The target is a YdhG-like domain-containing protein from Chloroflexota.

Target sequence: MRQSETMLPRKPALSIQPEDILAGHQPAVQKLAEELRTLIHKMVPEAVEKAYPHWHGIGYSHPAVGYYCAIFPHDEFVKLGFEFGVLLADPGDLLEGEGKQVRYVTIRNRRQIHSRALKNLLLAAVSLPEKREVRLSMIQGIQQAAFEK

Starting minibinder sequence: MEEEEEKEIARLLYKLIYLFEEKGMSMEKLEEYLEEVAPEEELSEEIIPRVFKMLPEYLFYGDEAVEEFLEEMAE

Predicted starting complex, target first:
């Protein structure tokens, strides 16, 4: 047994691929997730894709804003999460969620993936202020307004 | 034993929420944080999956039951 191979198993997260996140799911869910992966790369060619086993998701980072969205497969649907979703303009009323910061879209069919509204959300997410401190300050303003009510 | 395990879950869950909300750490960085510190703190393999069942309920959905759990374990 080689020592380098022994050390490699101690860090399996670097070997986990998006396909491993999807592998246990129904074919329909895998297909939705694969189409979302294609859309994200088409809309944001600079996106860096990585699997996140603890979250059970496929995450995306952009050189300017960092980590910004992720695909979370479920039994019968896929959630597309936006880390700063509360800051995104949402004229299509697609975003769901009650948390302080994160929002998501529940994807159940291919028609949703092809919508202009979803494509606009993906572009908006990478157009947020580059510095996280600015984005976090904007969220604090939202929380302060809610508290005063 | 079960009570001690629940307290360990609550401590980790609280820490991750703190890192996310107060220190502004991304969800990506929370995953990396756990990969770096879990061996050093000897976190049980059973604790992390249970925390990651509760963490999205709080962060995505604003689930009040998670808040109640954290308050009870702090007592």
């Amino acid at each position: 047994m080689r020592q380098s191979e022994t050390m490699l198993p101690r860090k399996p997260a670097l070997s986990i691929q998006p396909e491993d996140i999807l592998a246990g799911h129904q074919p329909a869910v895998q297909k939705l997730a694969e189409e979302l992966r294609t859309l994200i790369h088409k809309m944001v060619p600079e996106a860096v894709e990585k699997a996140y086993p603890h979250w059970h998701g496929i995450g995306y980072s952009h050189p300017a804003v960092g980590y910004y969205c992720a695909i979370f497969p479920h039994d019968e649907f896929v959630k597309l999460g936006f880390e700063f979703g509360v800051l995104l303009a949402d004229p299509g009323d697609l975003l769901e969620g009650e948390g302080k910061q994160v929002r998501y879209v529940t994807i159940r069919n291919r028609r949703q993936i092809h919508s202009r509204a979803l494509k606009n959300l993906l572009l908006a997410a990478v157009s947020l202020p580059e510095k996280r401190e600015v984005r976090l300050s904007m969220i604090q303003g939202i929380q302060q307004a809610a508290f005063e009510k | 034993m079960e009570e001690e395990e629940e307290k360990e879950i609550a401590r980790l869950l609280y820490k991750l929420i703190y890192l996310f909300e107060e220190k502004g750490m991304s969800m990506e960085k929370l995953e990396e944080y756990l990969e770096e510190v879990a061996p050093e703190e000897e976190l049980s393999e059973e604790i992390i999956p249970r925390v990651f069942k509760m963490l999205p309920e709080y962060l995505f959905y604003g689930d009040e039951a998670v808040e109640e759990f954290l308050e009870e374990m702090a007592e």

All structures and binding effects described here come from computation, and none has been measured.

## Mutant 1: Glu31 to Val

The binder is changed by Glu31 to Val, and what follows is a predicted impairment of binding. From binder helix 2, Glu31 lies against target Tyr52, Pro53, His54 and Trp55 and hydrogen-bonds to the backbone of His54 and Trp55. Valine keeps only the packing with His54 and Trp55. Binder Glu35 gains contact with His54, but Ile48 loses it, and binder Phe60 loses its backbone bond to target Glu98. A short, nonpolar side chain probably cannot satisfy the exposed backbone of this target loop. The starting design remains the incumbent, the best so far.

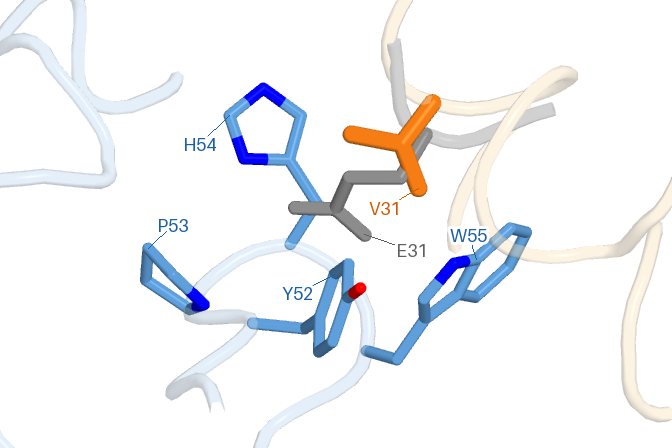
Glu31 to Val beside target Tyr52, Pro53, His54 and Trp55, with the old side chain gray, the new one orange and target residues blue. Here and below, any dashes link polar atoms that lie close in one sampled model; a bond that most other predictions lack is treated as absent in the text.

## Mutant 2: Ser26 to Asn

Modelling Ser26 to Asn gives impaired binding to the target. Ser26, in the loop before binder helix 2, only grazes target Glu83 and Arg132, whereas asparagine rests against target Tyr67. Its neighbours shift: binder Met27 picks up target Tyr52 and Phe72 but loses its packing and backbone hydrogen bond with Glu83, and binder Glu28 leaves Tyr67. The larger residue seems to unseat the start of the helix. Ser26 stays.

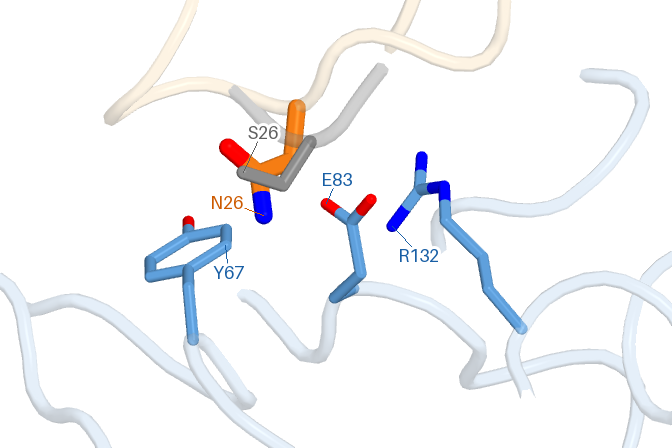
Ser26 to Asn with target Tyr67, Glu83 and Arg132.

## Mutant 3: Glu31 to Lys

The Glu31 to Lys mutant is predicted to bind far less strongly than the incumbent. It cannot be placed reliably on the target, so there are no new contacts to read. Glutamate can accept hydrogen bonds from the backbone of target His54 and Trp55, while the lysine side chain can only donate and carries the opposite charge. That mismatch is a plausible cause, and the substitution is dropped.

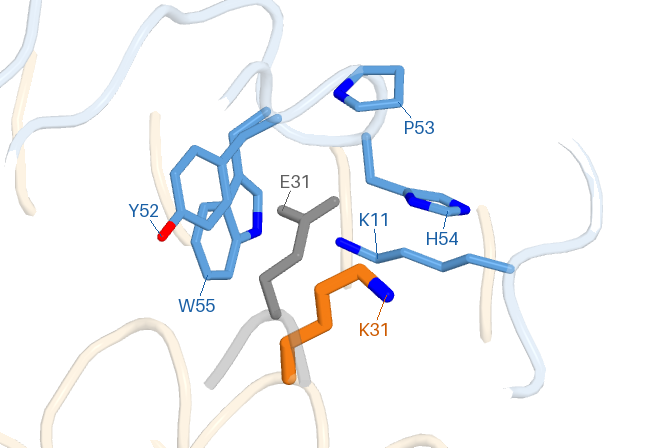
Glu31 to Lys with target Lys11, Tyr52, Pro53, His54 and Trp55.

## Mutant 4: Leu59 to Met

For Leu59 to Met, the computed binding is on par with the incumbent. Leu59, in binder helix 3, sits loosely near target Trp55, Gly99, Lys100 and Val102. The more flexible methionine settles against Trp55, but exchanging one hydrophobic side chain for another apparently adds little here. Leu59 is retained.

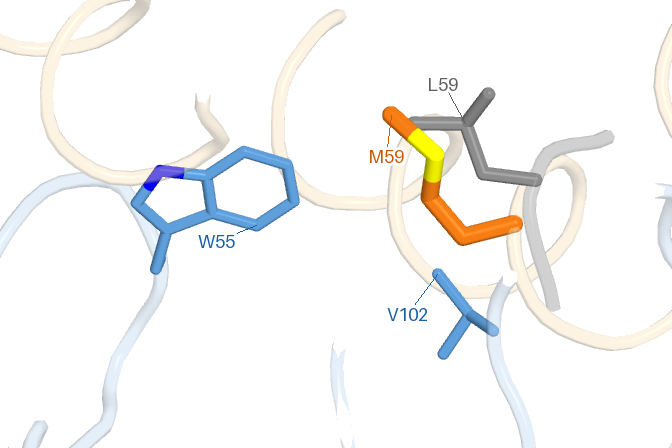
Leu59 to Met with target Trp55 and Val102.

## Mutant 5: Pro56 to Lys

Pro56 to Lys, when placed in the incumbent, shifts predicted binding favorably. Pro56, in binder helix 3, touches just target Trp55. Lysine keeps that contact, hydrogen-bonds to the Trp55 backbone and reaches target Phe72, while binder Leu59 also closes onto Trp55. A long, flexible side chain may suit this aromatic surface better than a compact ring, and removing proline may also relax the helix. The contacts do not separate these effects. Lys56 is carried forward in the new incumbent.

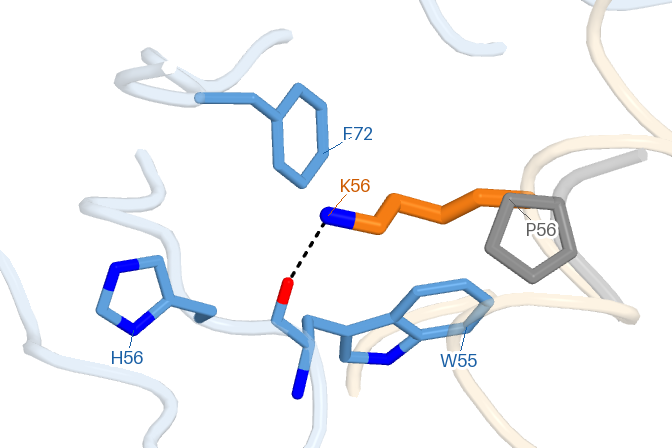
Pro56 to Lys with target Trp55, His56 and Phe72.

## Mutant 6: Leu30 to Thr

As a variant of the incumbent, Leu30 to Thr is a weaker binder in the prediction. Leu30, in binder helix 2, leans on target Trp55. Threonine still does so and adds a hydrogen bond to it, but binder Glu31 loses target Pro53 and binder Leu34 loses target His54. The polar bond probably fails to repay the loss of hydrophobic bulk and the looser fit along the helix. Leu30 stays.

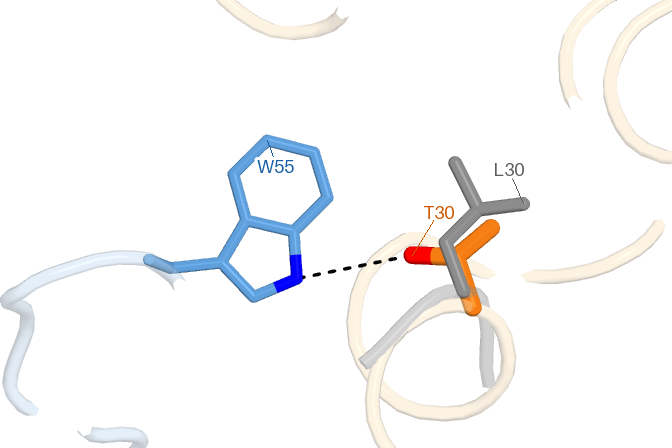
Leu30 to Thr with target Trp55.

## Mutant 7: Lys56 to Gln

Changing Lys56 to Gln has no net effect on predicted binding. Glutamine remains against target Trp55 but gives up the backbone hydrogen bond and the contact with Phe72, and binder Leu59 slips off Trp55. Those interactions and the positive charge therefore look dispensable. The earlier gain more likely came from replacing proline with a flexible side chain that still covers Trp55. The incumbent keeps Lys56.

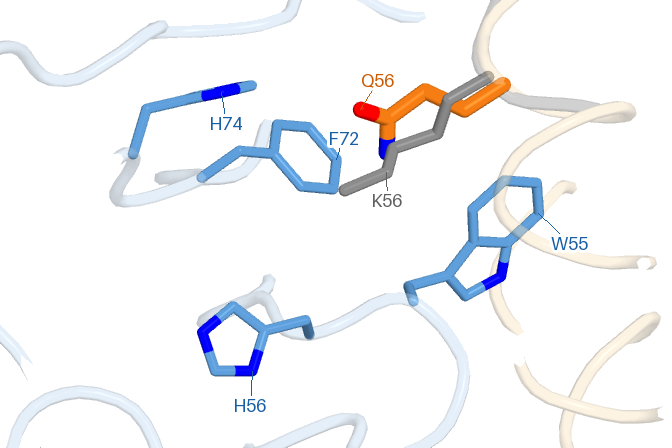
Lys56 to Gln with target Trp55, His56, Phe72 and His74.

## Mutant 8: Phe20 to Asp

The model's result for Phe20 to Asp is severely impaired binding. Phe20, in binder helix 1, lays its ring against target Gln101, and with aspartate no dependable binding arrangement emerges. A small, charged group probably cannot stand in for a large nonpolar surface, whether at the interface or within the binder's own fold. The substitution is discarded.

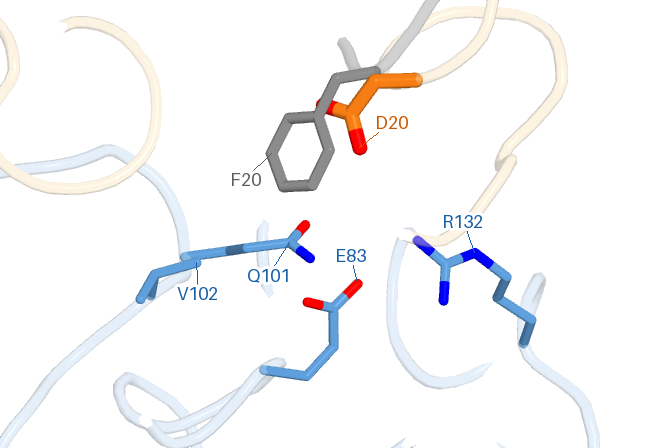
Phe20 to Asp with target Glu83, Gln101, Val102 and Arg132.

## Mutant 9: Tyr61 to Asp

The Tyr61 to Asp mutant is expected to bind more strongly than the incumbent. Tyr61, at the end of binder helix 3, hydrogen-bonds to target Lys79 and rests on target Tyr104. Aspartate gives up the Lys79 bond but stays against Tyr104 and now hydrogen-bonds to it, while binder Leu59 loses contact with Trp55. A compact carboxylate seems a better partner for the Tyr104 hydroxyl. The nearby positive charge of Lys79 may help too, though no salt bridge is modelled. Asp61 joins Lys56 in the new incumbent.

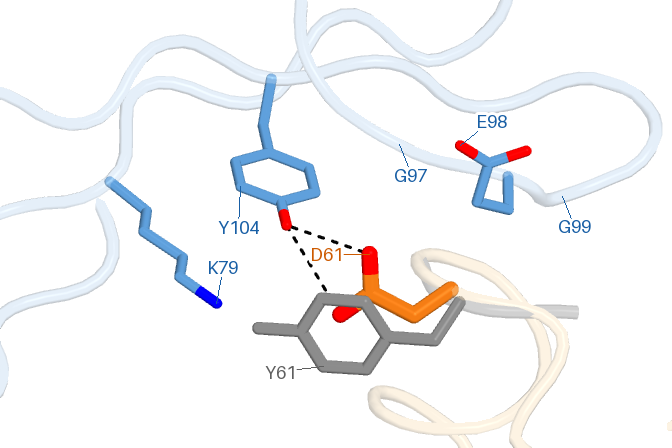
Tyr61 to Asp with target Lys79, Gly97, Glu98, Gly99 and Tyr104.

## Mutant 10: Phe20 to Tyr

For Phe20 to Tyr, the computed binding is looser than the incumbent's. Tyrosine preserves the packing with target Gln101 and adds a hydrogen bond to it. Binder Glu28 also gains a hydrogen bond to target Tyr52 and Leu59 returns to Trp55, while Met27 stops packing against target Glu83. These mostly added contacts do not readily explain the decline. Taken with the aspartate result, it suggests that this position prefers a wholly nonpolar side chain. Phe20 stays.

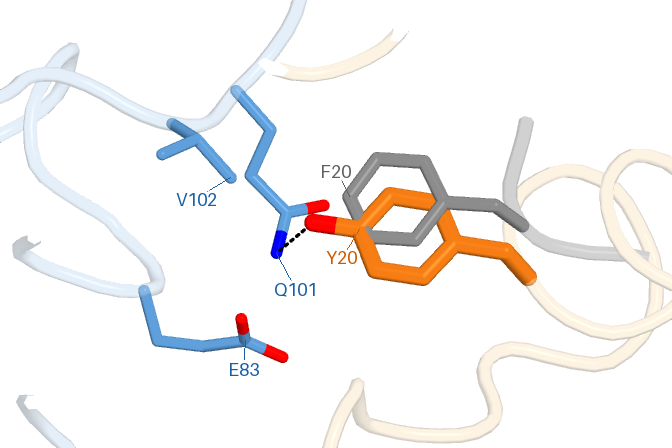
Phe20 to Tyr with target Glu83, Gln101 and Val102.

## Mutant 11: Met27 to Ile

Introducing Met27 to Ile shifts predicted binding unfavorably. Met27, at the start of binder helix 2, hydrogen-bonds through its backbone to target Trp55 and Glu83, and its side chain lies against Trp55, Tyr67 and Glu83. Isoleucine keeps the backbone bonds but loses the Glu83 packing, and binder Glu31 loses target Pro53. Branching close to the backbone may fit awkwardly here and nudge the helix. Met27 is retained.

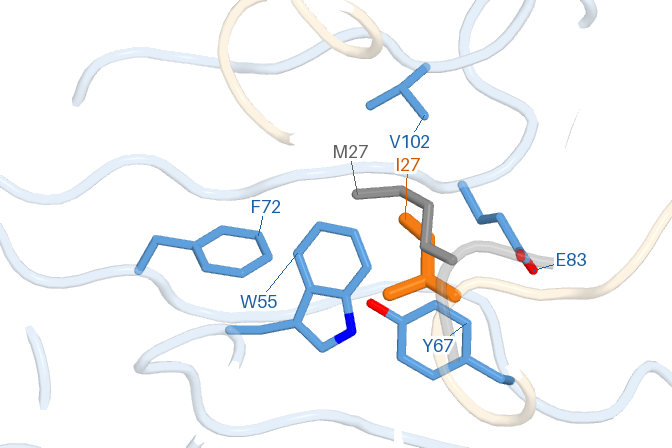
Met27 to Ile with target Trp55, Tyr67, Phe72, Glu83 and Val102.

## Mutant 12: Glu35 to Ser

The Glu35 to Ser mutant is modelled as an equally effective binder. Glu35, in binder helix 2, only brushes target Pro53 and His54, and serine forms a hydrogen bond to His54. At the rim of the interface, such a bond probably does little more than replace one to water. The incumbent is unchanged.

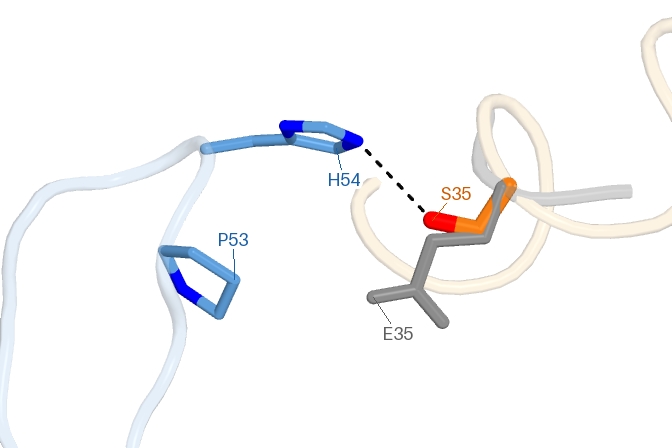
Glu35 to Ser with target Pro53 and His54.

## Mutant 13: Met27 to Gly

The binder is changed by Met27 to Gly, with no net effect predicted for binding. All side-chain packing with target Trp55, Tyr67 and Glu83 disappears, yet the backbone hydrogen bonds to Trp55 and Glu83 survive. This position appears to work mainly through its backbone, so isoleucine's penalty more likely reflects an ill-fitting shape than lost packing. Met27 stays.

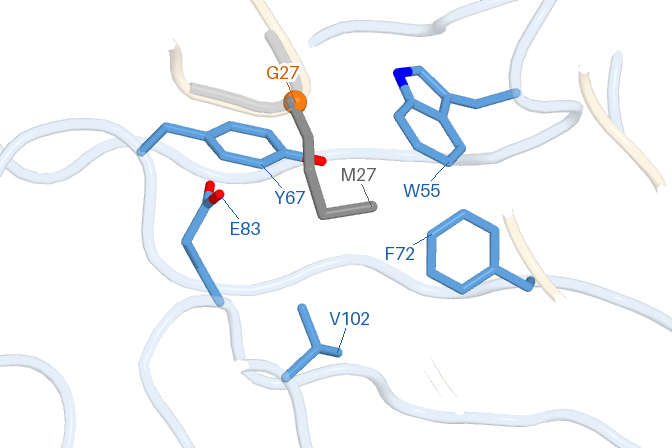
Met27 to Gly with target Trp55, Tyr67, Phe72, Glu83 and Val102.

## Mutant 14: Met73 to Tyr

Modelling Met73 to Tyr gives essentially unaltered binding. The position lies in binder helix 4, and neither side chain makes lasting contact with the target, which probably explains the indifference. The substitution is not carried forward.

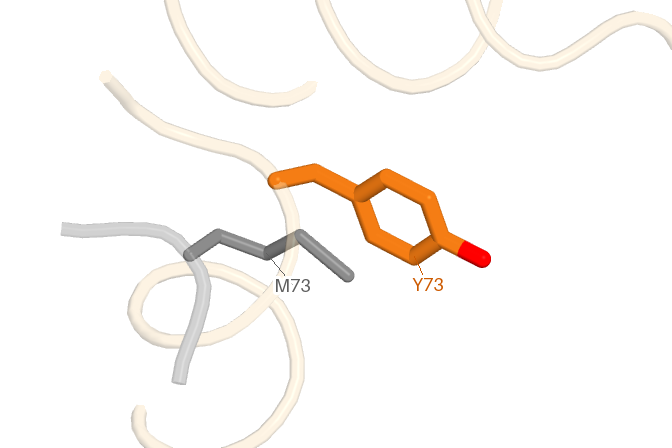
Met73 to Tyr, with no target residue near enough to be drawn.

## Mutant 15: Glu41 to Leu

The Glu41 to Leu mutant is predicted to bind about as strongly as the incumbent. This part of binder helix 2 does not engage the target with either residue, so trading a charge for a hydrophobic group seems to have nothing to act on. Glu41 stays.

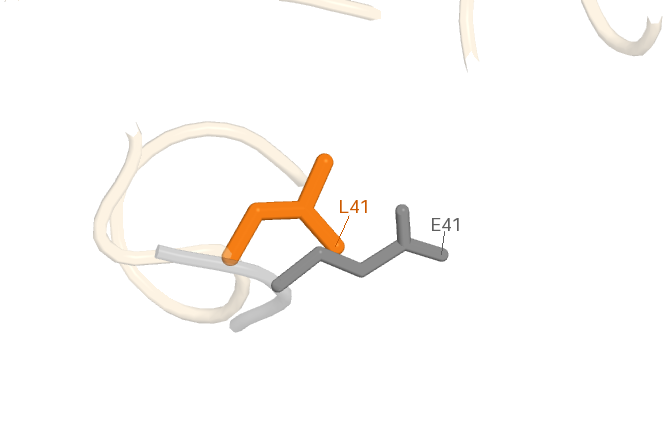
Glu41 to Leu, with no target residue in drawing range.

## Mutant 16: Gly62 to Asp

For Gly62 to Asp, the computed binding is far looser than the incumbent's. Gly62, in the loop after binder helix 3, barely meets target Glu98 and Gly99, and the mutant yields no trustworthy complex. So light a contact does not explain the loss. Glycine may permit a turn that aspartate strains, disturbing nearby binder Phe60, or the added negative charge may repel Glu98. The substitution is dropped.

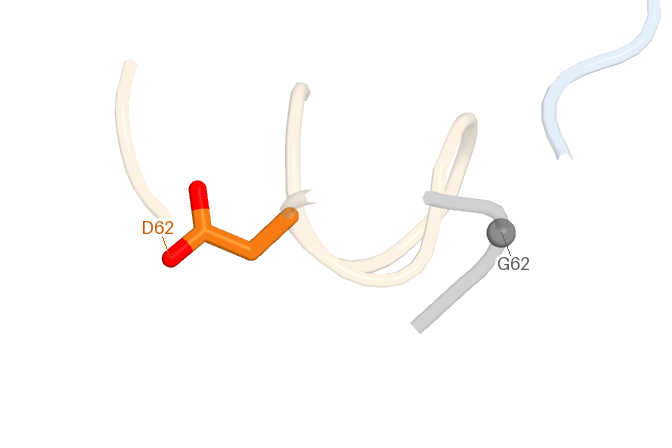
Gly62 to Asp laid onto the earlier design's pose, with no target residue close enough to be drawn.

## Mutant 17: Glu31 to His

Glu31 to His, when placed in the incumbent, leaves predicted binding about where it was. Histidine keeps the packing with target Tyr52, Pro53, His54 and Trp55 and the hydrogen bond to the His54 backbone, though it loses the bond to Trp55. Negative charge therefore seems unnecessary. Unlike valine and lysine, both glutamate and histidine can accept a hydrogen bond from this loop, which may be the main requirement. Glu31 is retained.

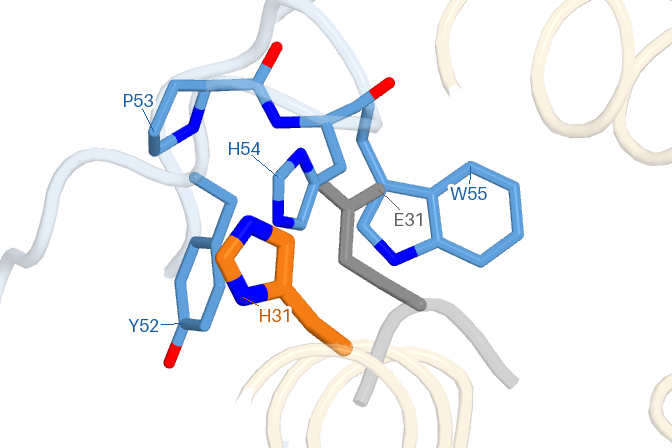
Glu31 to His with target Tyr52, Pro53, His54 and Trp55.

## The resulting design

The best design carries Pro56 to Lys and Tyr61 to Asp. It is predicted to bind far better than the starting design, and its interface is modelled with confidence.

Final sequence: MEEEEEKEIARLLYKLIYLFEEKGMSMEKLEEYLEEVAPEEELSEEIIPRVFKMLKEYLFDGDEAVEEFLEEMAE

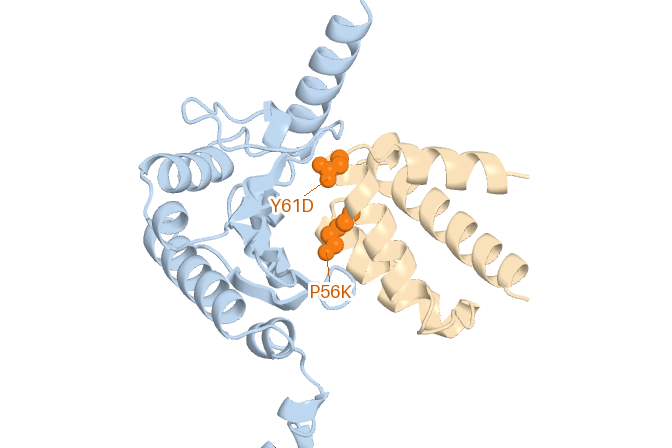
The whole final complex, with the target pale blue, the binder pale orange and the side chains that differ from the start as orange spheres.

## What the predictions favor

The modelled interface centres on target His54 and Trp55, surrounded by binder Leu30, Leu34, Ile48, Phe52 and Leu55. Binder Phe60 holds a second patch, lying against target Phe72, Val102 and Tyr104 and pairing backbones with Glu98 and Gly99. Around the edges, binder Glu21 and Glu32 form salt bridges to target Lys100 and Lys50, and the binder Gly24 backbone bonds to target Arg132. Of these binder positions, only Leu30 is tested, and leucine is favored over threonine.

At binder position 31, the predictions favor a hydrogen-bond acceptor that reaches the target loop backbone, such as glutamate or histidine. They favor flexible lysine or glutamine at 56, compact aspartate at 61 beside target Tyr104, and nonpolar phenylalanine at 20. Position 27 seems chiefly to need its backbone well placed against target Trp55 and Glu83, with serine kept at 26.

The largest predicted losses come from lysine at 31 and aspartate at 20 or 62, where glycine is best kept. Valine at 31, isoleucine at 27, asparagine at 26 and tyrosine at 20 are also disfavored. The substitutions tried at 35, 41, 59 and 73 make little difference, and an extra hydrogen bond alone is no assurance of tighter predicted binding.